A nanobody against bacterial acylphosphatase

The target was an acylphosphatase from Pseudomonadota, a small enzyme that hydrolyses acyl phosphates. The site lay mainly on its helices, with a few strand residues alongside. All structures and binding effects described here were predicted by computer, and none was measured in a laboratory.

Target sequence: MKSCRRCVISGRVQGVYFRQGTLEQAEKCGVKGWVRNLNNGDVECVICGDNEALEQLMTWLHQGPPSAHVVKMESSDIPWEEHTGFSIRR

Starting nanobody (VHH) sequence: ELQLVESGGGLVQAGGSLTVSCAASGRTFSKNVMGWSRQAPGKERELVAVIYPLFPPFYADTVKGRFTISRDNAKNTLYLQMNSLKPEDTAMYYCAALKDPRTLEWYWGQGTQVTVSG

Predicted starting complex, target first:
């Protein structure tokens, strides 16, 4: 079963390779969508794919790359969005 | 329905090695995120290692380089190989299976005791 989810990750998450790390993990598990920095210091992503792939990616997002320090992750289900790949957005 | 049964704990000398294992049933084992946690007396439970279907494993800094998580999908069995054991590794070791990735909730087994002397 496939779905899309929106995640907002808070903490020391910008300037620590978080967006690139998310892209790399998404590509490994076939998840599509995007990730971006928010003006408030958070990272936001939309992730779409098989539920098992989303579970792996969301579990990883709680940790992030080695230099990150995640304090909180909020997530919500969103309607399906068609994406052709995974990208970093501005 | 999900059952996690740990085994292989015991008493070992400092510097020694031990493998603990976890038999899992009632779920699609190979597609699930699995892990090991531990709890020493008077301390909070600590996530020690995580194994993903498709990503490299995660290890806590306190065990990195000494512990190896692995699984045998044909046997629905999760392993933790523990090398260069220290007295500080003494704890109850719990098998974990991901319950909810949104809040990082886990199902736990009942645990197996590892005691490191010396």
């Amino acid at each position: 079963m496939k779905s899309c989810r929106r995640c907002v990750i808070s903490g020391r998450v910008q300037g620590v390779y978080f967006r690139q790390g998310t892209l790399e993990q998404a590509e490994k598990c076939g998840v599509k969508g995007w990730v971006r920095n928010l003006n408030n210091g958070d990272v936001e992503c939309v992730i779409c794919g098989d539920n098992e792939a989303l579970e792996q990616l969301m579990t990883w997002l709680h940790q992030g790359p080695p230099s990150a320090h995640v304090v909180k992750m909020e997530s919500s289900d969103i309607p399906w969005e068609e994406h052709t790949g995974f990208s970093i957005r501005r | 329905e999900l059952q996690l049964v740990e085994s292989g704990g015991g008493l070992v000398q400092a510097g020694g090695s031990l493998t603990v294992s976890c038999a899992a049933s009632g779920r699609t084992f190979s597609k699930n995120v699995m892990g090991w946690s531990r709890q020493a007396p008077g301390k909070e439970r600590e996530l020690v290692a995580v194994i993903y279907p498709l990503f490299p494993p995660f290890y806590a800094d306190t065990v990195k380089g000494r512990f190896t998580i692995s699984r045998d999908n044909a046997k629905n069995t999760l392993y933790l190989q523990m090398n260069s054991l220290k007295p500080e590794d003494t704890a109850m070791y719990y098998c974990a299976a991901l319950k909810d990735p949104r809040t990082l909730e886990w199902y736990w087994g009942q645990g197996t005791q590892v005691t490191v002397s010396g």

Numbering runs sequentially along each chain and follows no antibody scheme. At the start, the binder's CDR2 loop lay against the target around Cys29 and Gln56, CDR3 covered Glu55, Met58, Thr59 and His62, and CDR1 touched Glu52 and Gln56. Each design was made from the best one so far, called the parent, and compared with it.

The first design changed Pro56 to Asp in CDR2, where the proline only grazed the target's Lys28. The predicted effect was positive, and this design became the parent. Asp56 had no steady partner, while binder Arg102 now sat near the like-charged target Arg5, so the contacts did not explain the gain.

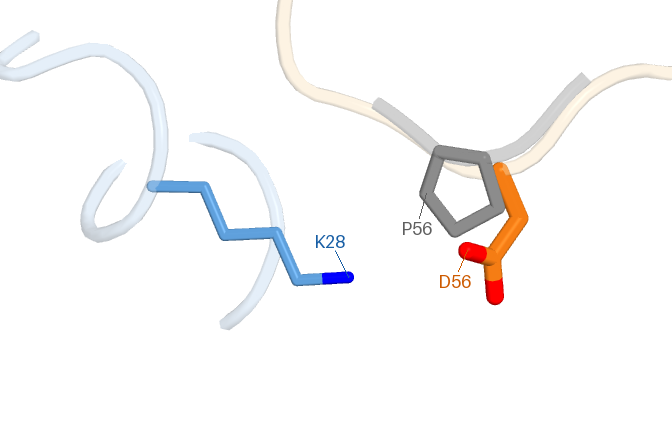
Pro56 to Asp near target Lys28, with the old side chain in gray, the new one in orange and the target's residues in blue. Only one of the repeated predictions is pictured each time, with dashes for its possible hydrogen bonds; the discussion ignores those that don't recur across predictions.

Pro53 to His in CDR2 was paired with Leu98 to Asn in CDR3. The proline had rested on the target's Gln56 and the leucine on its Glu55. This design came out far behind in the prediction. The binder could not be placed reliably, leaving no new contacts to read, and this pair alone could not show which change was responsible.

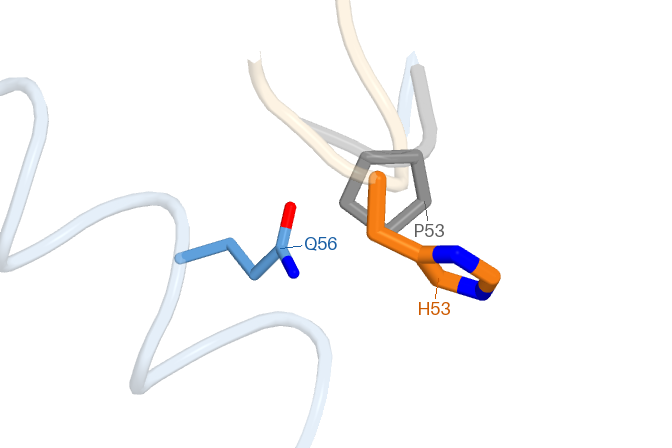
Pro53 to His, with target Gln56.

Another design combined Leu98 to Ala with Thr103 to Val, both in CDR3. Leu98 had lain against the target's Glu55, and Thr103 had just brushed its His62. By the model, the result was much less likely to bind. No dependable pose emerged. Alanine may have been too short to replace the leucine's packing, though the loss of the threonine hydroxyl could also have mattered.

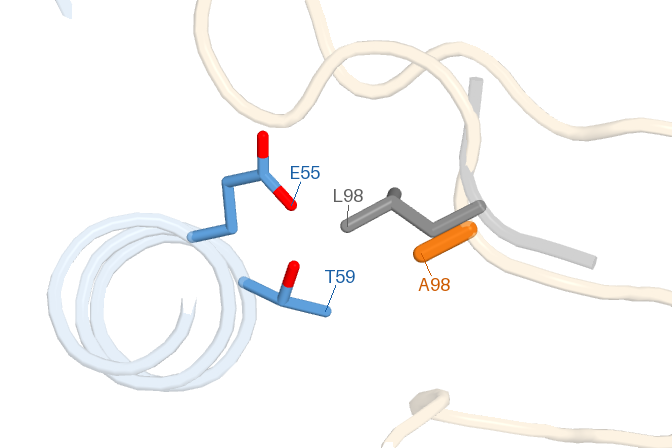
Leu98 to Ala, with target Glu55 and Thr59.

Phe58 to Thr replaced a CDR2 ring that leaned on the target's Gln63. The predicted effect was about neutral, and the parent was kept. Threonine still reached Gln63, which suggested that this contact did not need an aromatic side chain.

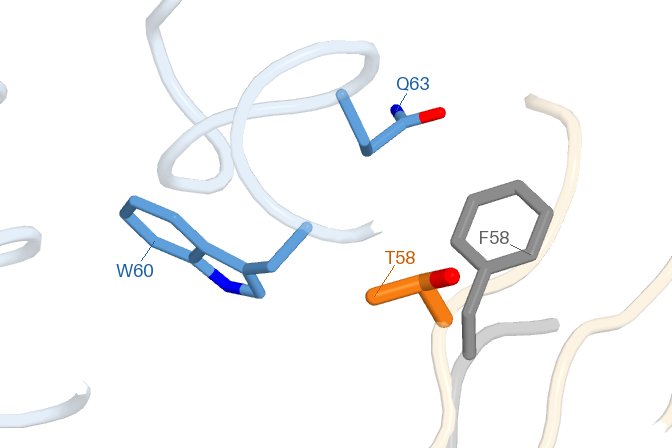
Phe58 to Thr, beside target Trp60 and Gln63.

Val33 to Gly in CDR1 came together with Phe55 to Ile in CDR2. The valine had touched the target's Gln56, while the phenylalanine had spread across its Gln25, Lys28, Cys29, Gln56, Leu57 and Trp60. The pair was expected to hurt badly. The binder's position became uncertain. Both changes trimmed side chains around Gln56 and may have loosened the packing there, but their effects could not be separated.

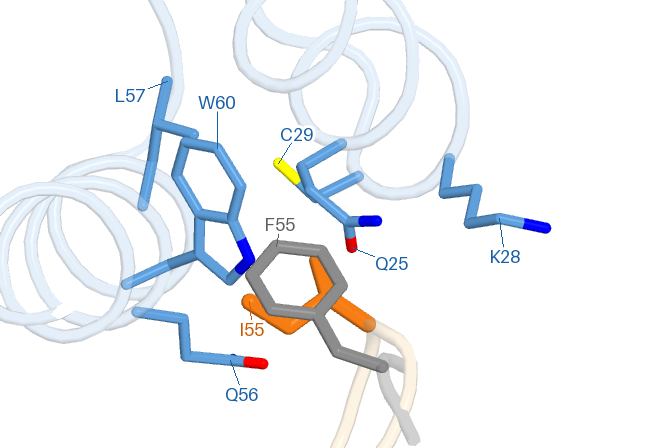
Phe55 to Ile, among target Gln25, Lys28, Cys29, Gln56, Leu57 and Trp60.

Leu104 to Gly removed a CDR3 side chain that sat against the target's Thr59 and His62. The predicted effect was strongly negative, and no reliable complex was obtained. Glycine offers almost no packing surface and makes a loop more flexible, either of which could have unsettled CDR3.

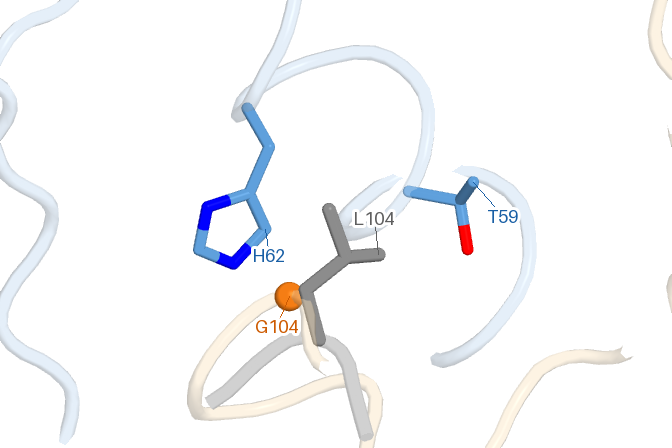
Leu104 to Gly, with target Thr59 and His62.

Leu98 to Asn was next combined with Arg102 to Trp. Leu98 had touched the target's Glu55. Arg102, also in CDR3, had lain on target Met58 close to Arg5, with a salt bridge to Asp77 and a backbone hydrogen bond to His62. The design fell far behind the parent in the prediction. It had no trustworthy pose. Tryptophan cannot form a salt bridge, but its own effect was obscured by the accompanying change.

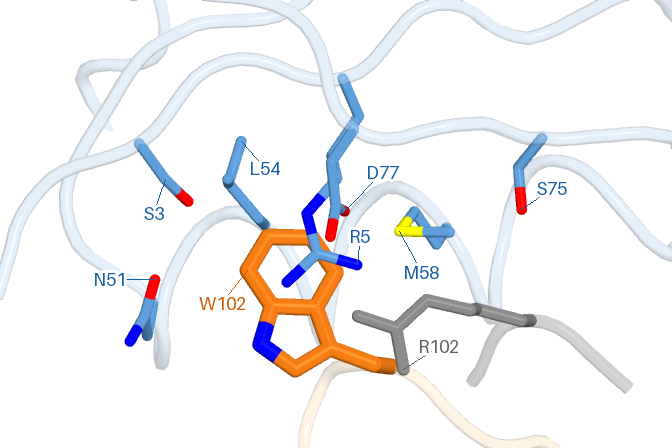
Arg102 to Trp, laid onto the parent's pose, with target Ser3, Arg5, Asn51, Leu54, Met58, Ser75 and Asp77.

Leu98 to Asn was then made alone, again replacing the side chain next to the target's Glu55. The model rated this design much less likely to bind and could not settle on a placement. This change was therefore enough to account for both earlier pairs that contained it, leaving His53 and Trp102 unjudged. Leucine probably supplied nonpolar bulk against the carbon stem of Glu55 that the smaller, polar asparagine could not.

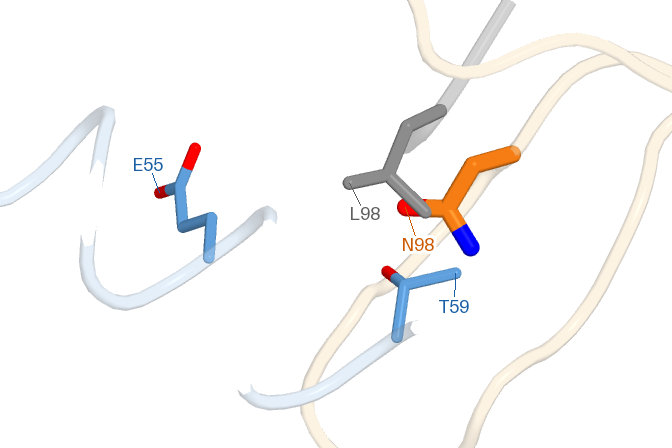
Leu98 to Asn, with target Glu55 and Thr59.

Phe55 to Leu exchanged the CDR2 ring that contacted the target's Gln25, Lys28, Cys29, Gln56, Leu57 and Trp60. The change was expected to help greatly, and it was carried forward with Asp56. Leucine kept Gln25, Lys28, Cys29 and Gln56 but no longer reached Leu57 or Trp60. Binder Tyr52 also left Trp60, while Asp56 gained a salt bridge to Lys28. The smaller hydrophobic side chain may have let the loop seat more comfortably against the helices, even though it touched less of the target.

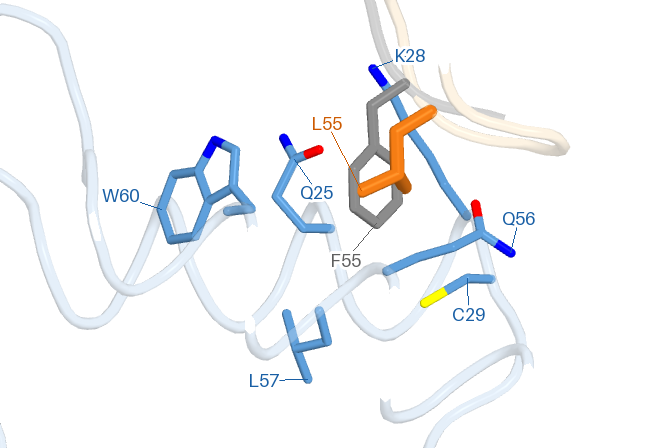
Phe55 to Leu, among target Gln25, Lys28, Cys29, Gln56, Leu57 and Trp60.

Arg102 to Asp and Trp106 to Thr were made together in CDR3. The arginine had contacted the target's Met58 and His62 near Arg5, and the tryptophan had rested on its Thr59. The predicted effect was large and negative. Yet Asp102 kept the Met58 and His62 contacts and added a salt bridge to Arg5 and a hydrogen bond to Ser75, and binder Leu54 gained packing on Gln56. Thr106, however, made no lasting contact, and binder Leu98 came away from Glu55. Lost packing may have outweighed the better charge pairing, although neither change was tested alone.

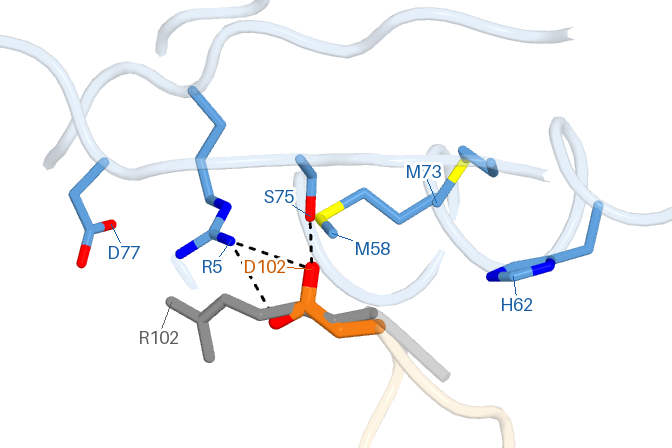
Arg102 to Asp, with target Arg5, Met58, His62, Met73, Ser75 and Asp77.

Leu104 to Gly was repeated on the parent carrying Leu55, where Leu104 still covered the target's Thr59 and His62. It again came out far behind in the prediction. This time a pose was available, in which Gly104 made only a backbone hydrogen bond to His62. Binder Pro101 lost target Met58, while Leu54 gained packing on Gln56. A backbone bond apparently could not replace the leucine's nonpolar surface.

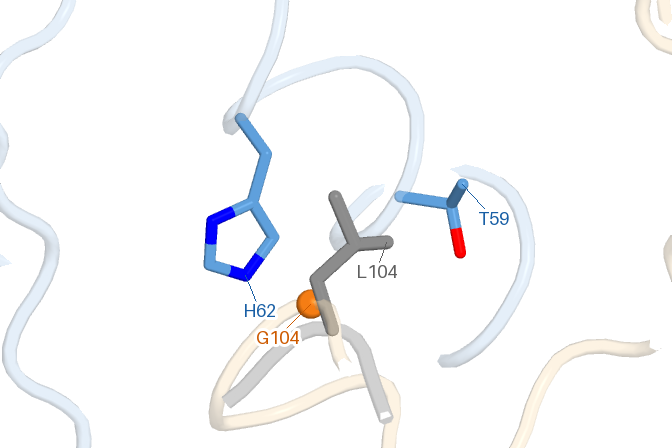
Leu104 to Gly, beside target Thr59 and His62.

Tyr52 to His and Leu55 to Ile both altered CDR2. The tyrosine had lain on the target's Gln56 and Thr59, and the leucine on its Gln25, Lys28, Cys29 and Gln56. Together they were expected to hurt severely. His52 now hydrogen-bonded to Glu55 and touched His62, Ile55 moved to His62 and Met73, and binder Leu98 lost Glu55. Such different partners implied that the binder had shifted on the target. Isoleucine branches closer to the backbone than leucine and may have fitted poorly, but it was never tried alone.

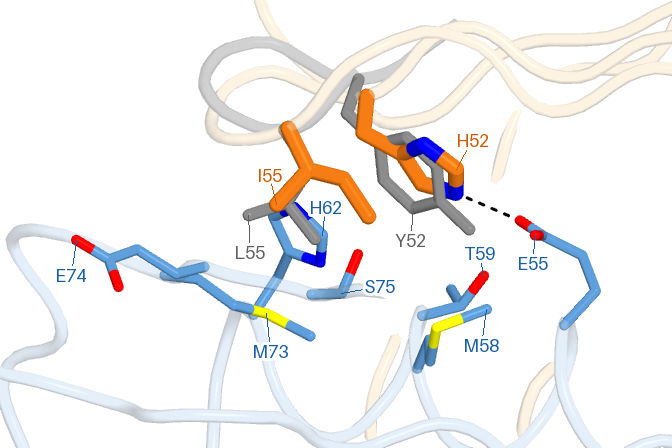
Leu55 to Ile and Tyr52 to His, with the old binder laid onto the new pose, among target Glu55, Met58, Thr59, His62, Met73, Glu74 and Ser75.

Leu55 to Arg changed the same CDR2 residue, set among the target's Gln25, Lys28, Cys29 and Gln56. Binding became far less likely, by the model, and no clear pose was found. A long, positive side chain was probably ill suited to a patch that accepted leucine or phenylalanine and was bordered by the positive Lys28.

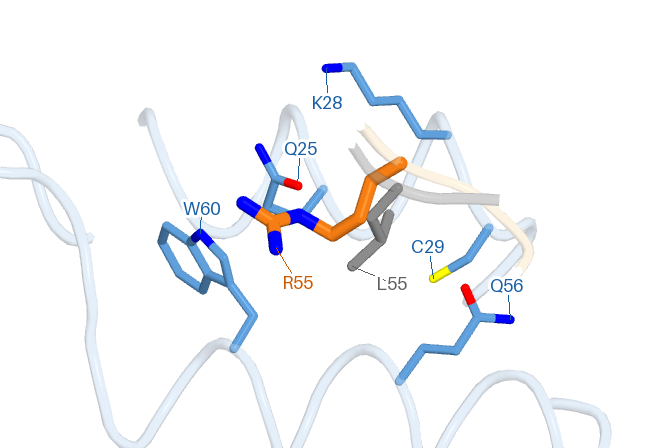
Leu55 to Arg, laid onto the parent's pose, with target Gln25, Lys28, Cys29, Gln56 and Trp60.

Asp56 to Pro was paired with Arg102 to Ser. The aspartate had formed a salt bridge with the target's Lys28, and the arginine had contacted its Met58 and His62 near Arg5. The design came out about level in the prediction and was not carried forward. Pro56 rested on Lys28, and binder Leu55 gained a backbone hydrogen bond to Gln56. Ser102 kept the backbone bond to His62 and hydrogen-bonded to Arg5 and Ser75. Both changes may have been mild, or a gain from one may have offset a loss from the other.

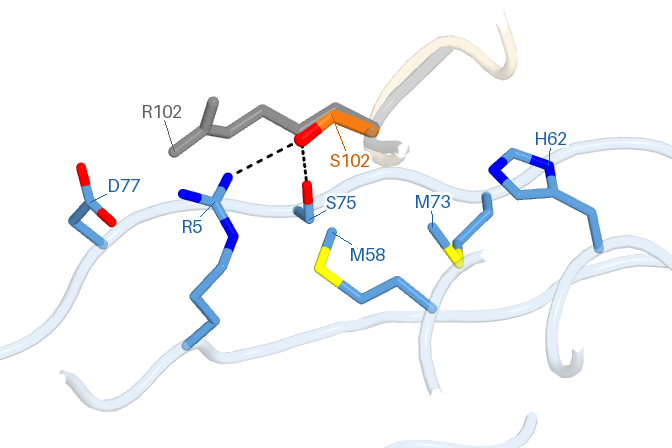
Arg102 to Ser, with target Arg5, Met58, His62, Met73, Ser75 and Asp77.

Phe58 to Asp returned to the CDR2 ring lying on the target's Gln63. It was expected neither to help nor to hurt appreciably, and the parent stayed. Asp58 only skimmed target Trp60, again suggesting that the ring contributed little. Binder Leu98 also lost its contact with Glu55, so that leucine's value may have lain partly in supporting CDR3 itself.

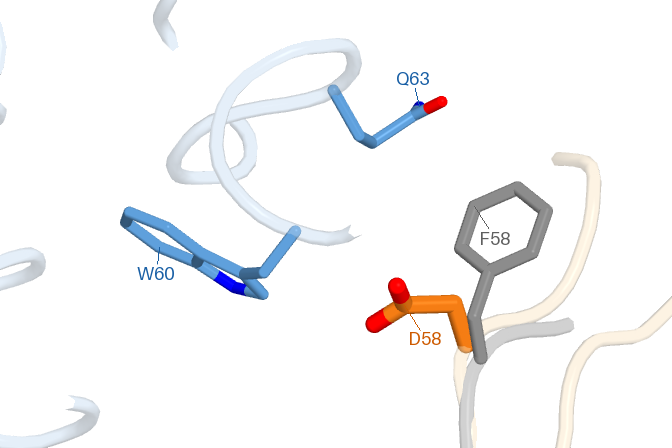
Phe58 to Asp, beside target Trp60 and Gln63.

Arg27 to His altered a CDR1 residue in marginal contact with the target's Glu55. The prediction was essentially unchanged, and the parent was retained. Histidine had no consistent partner, so any attraction between the arginine and Glu55 had probably counted for little.

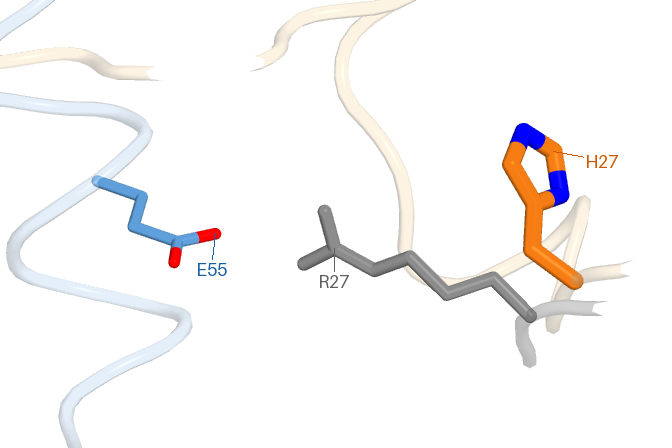
Arg27 to His, with target Glu55.

Phe29 to Ile in CDR1 was combined with Asp56 to Glu in CDR2. The phenylalanine had made no stable contact with the target, whereas the aspartate had paired with its Lys28. This design came out ahead in the prediction and became the parent. Ile29 likewise had no regular partner, and Glu56 only grazed Lys28 without the salt bridge. The contacts did not account for the gain, and neither change could be credited alone.

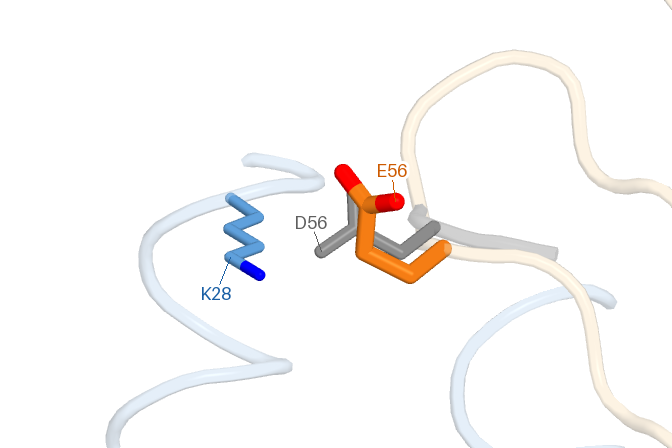
Asp56 to Glu, with target Lys28.

Leu104 to Gln replaced the CDR3 leucine lying on the target's Thr59 and His62. The predicted effect was strongly negative. Glutamine nevertheless touched both residues and added a hydrogen bond to Thr59, and binder Leu54 gained packing on Gln56. Taken with the glycine results, this suggested a need for hydrophobic bulk, since burying an amide costs hydrogen bonds to water that the target may not repay.

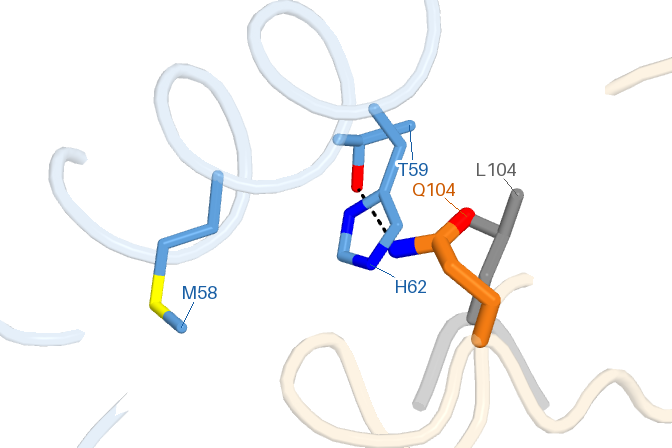
Leu104 to Gln, with target Met58, Thr59 and His62.

The best design overall differed from the start by Phe29 to Ile, Phe55 to Leu and Pro56 to Glu. It came out far ahead of the start in the prediction, with a confidently modelled interface.

Final sequence: ELQLVESGGGLVQAGGSLTVSCAASGRTISKNVMGWSRQAPGKERELVAVIYPLLEPFYADTVKGRFTISRDNAKNTLYLQMNSLKPEDTAMYYCAALKDPRTLEWYWGQGTQVTVSG

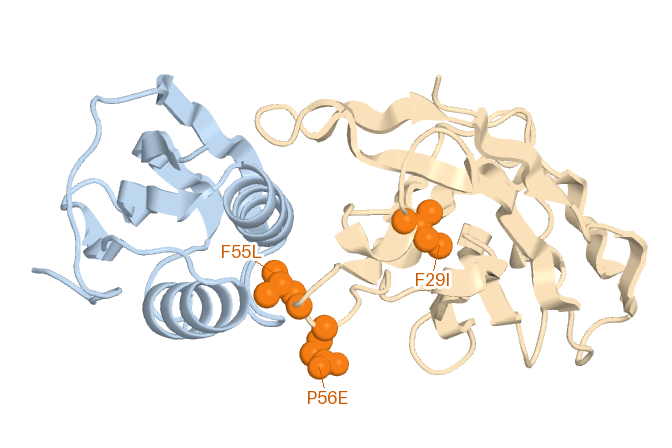
The whole final complex, with the target in pale blue, the binder in pale orange and the side chains that differ from the start as orange spheres.

The predictions favored a binder that laid medium-sized hydrophobic side chains against this target's helices. In CDR2, position 55 did best as leucine, ahead of phenylalanine, against target Gln25, Lys28, Cys29 and Gln56. Binder Val33, Tyr52, Pro53 and the backbone of Leu54 also gathered around Gln56, though none was tested alone. In CDR3, the predictions favored Leu98 beside target Glu55 and Leu104 on Thr59 and His62, with the backbones of Pro101 and Arg102 hydrogen-bonded to His62.

An acidic residue at binder position 56 featured in each improved design, although a salt bridge to Lys28 did not appear essential. Positions 27 and 58 tolerated the replacements tried, and serine at 102 was tolerated as part of a pair. The predictions argued against arginine at 55, asparagine at 98, and glycine or glutamine at 104. Less certainly, because the changes came in pairs, they also argued against isoleucine at 55 and smaller side chains at 33, 52 and 106, or alanine at 98. Where one of the key leucines was given up, new hydrogen bonds did not restore predicted binding.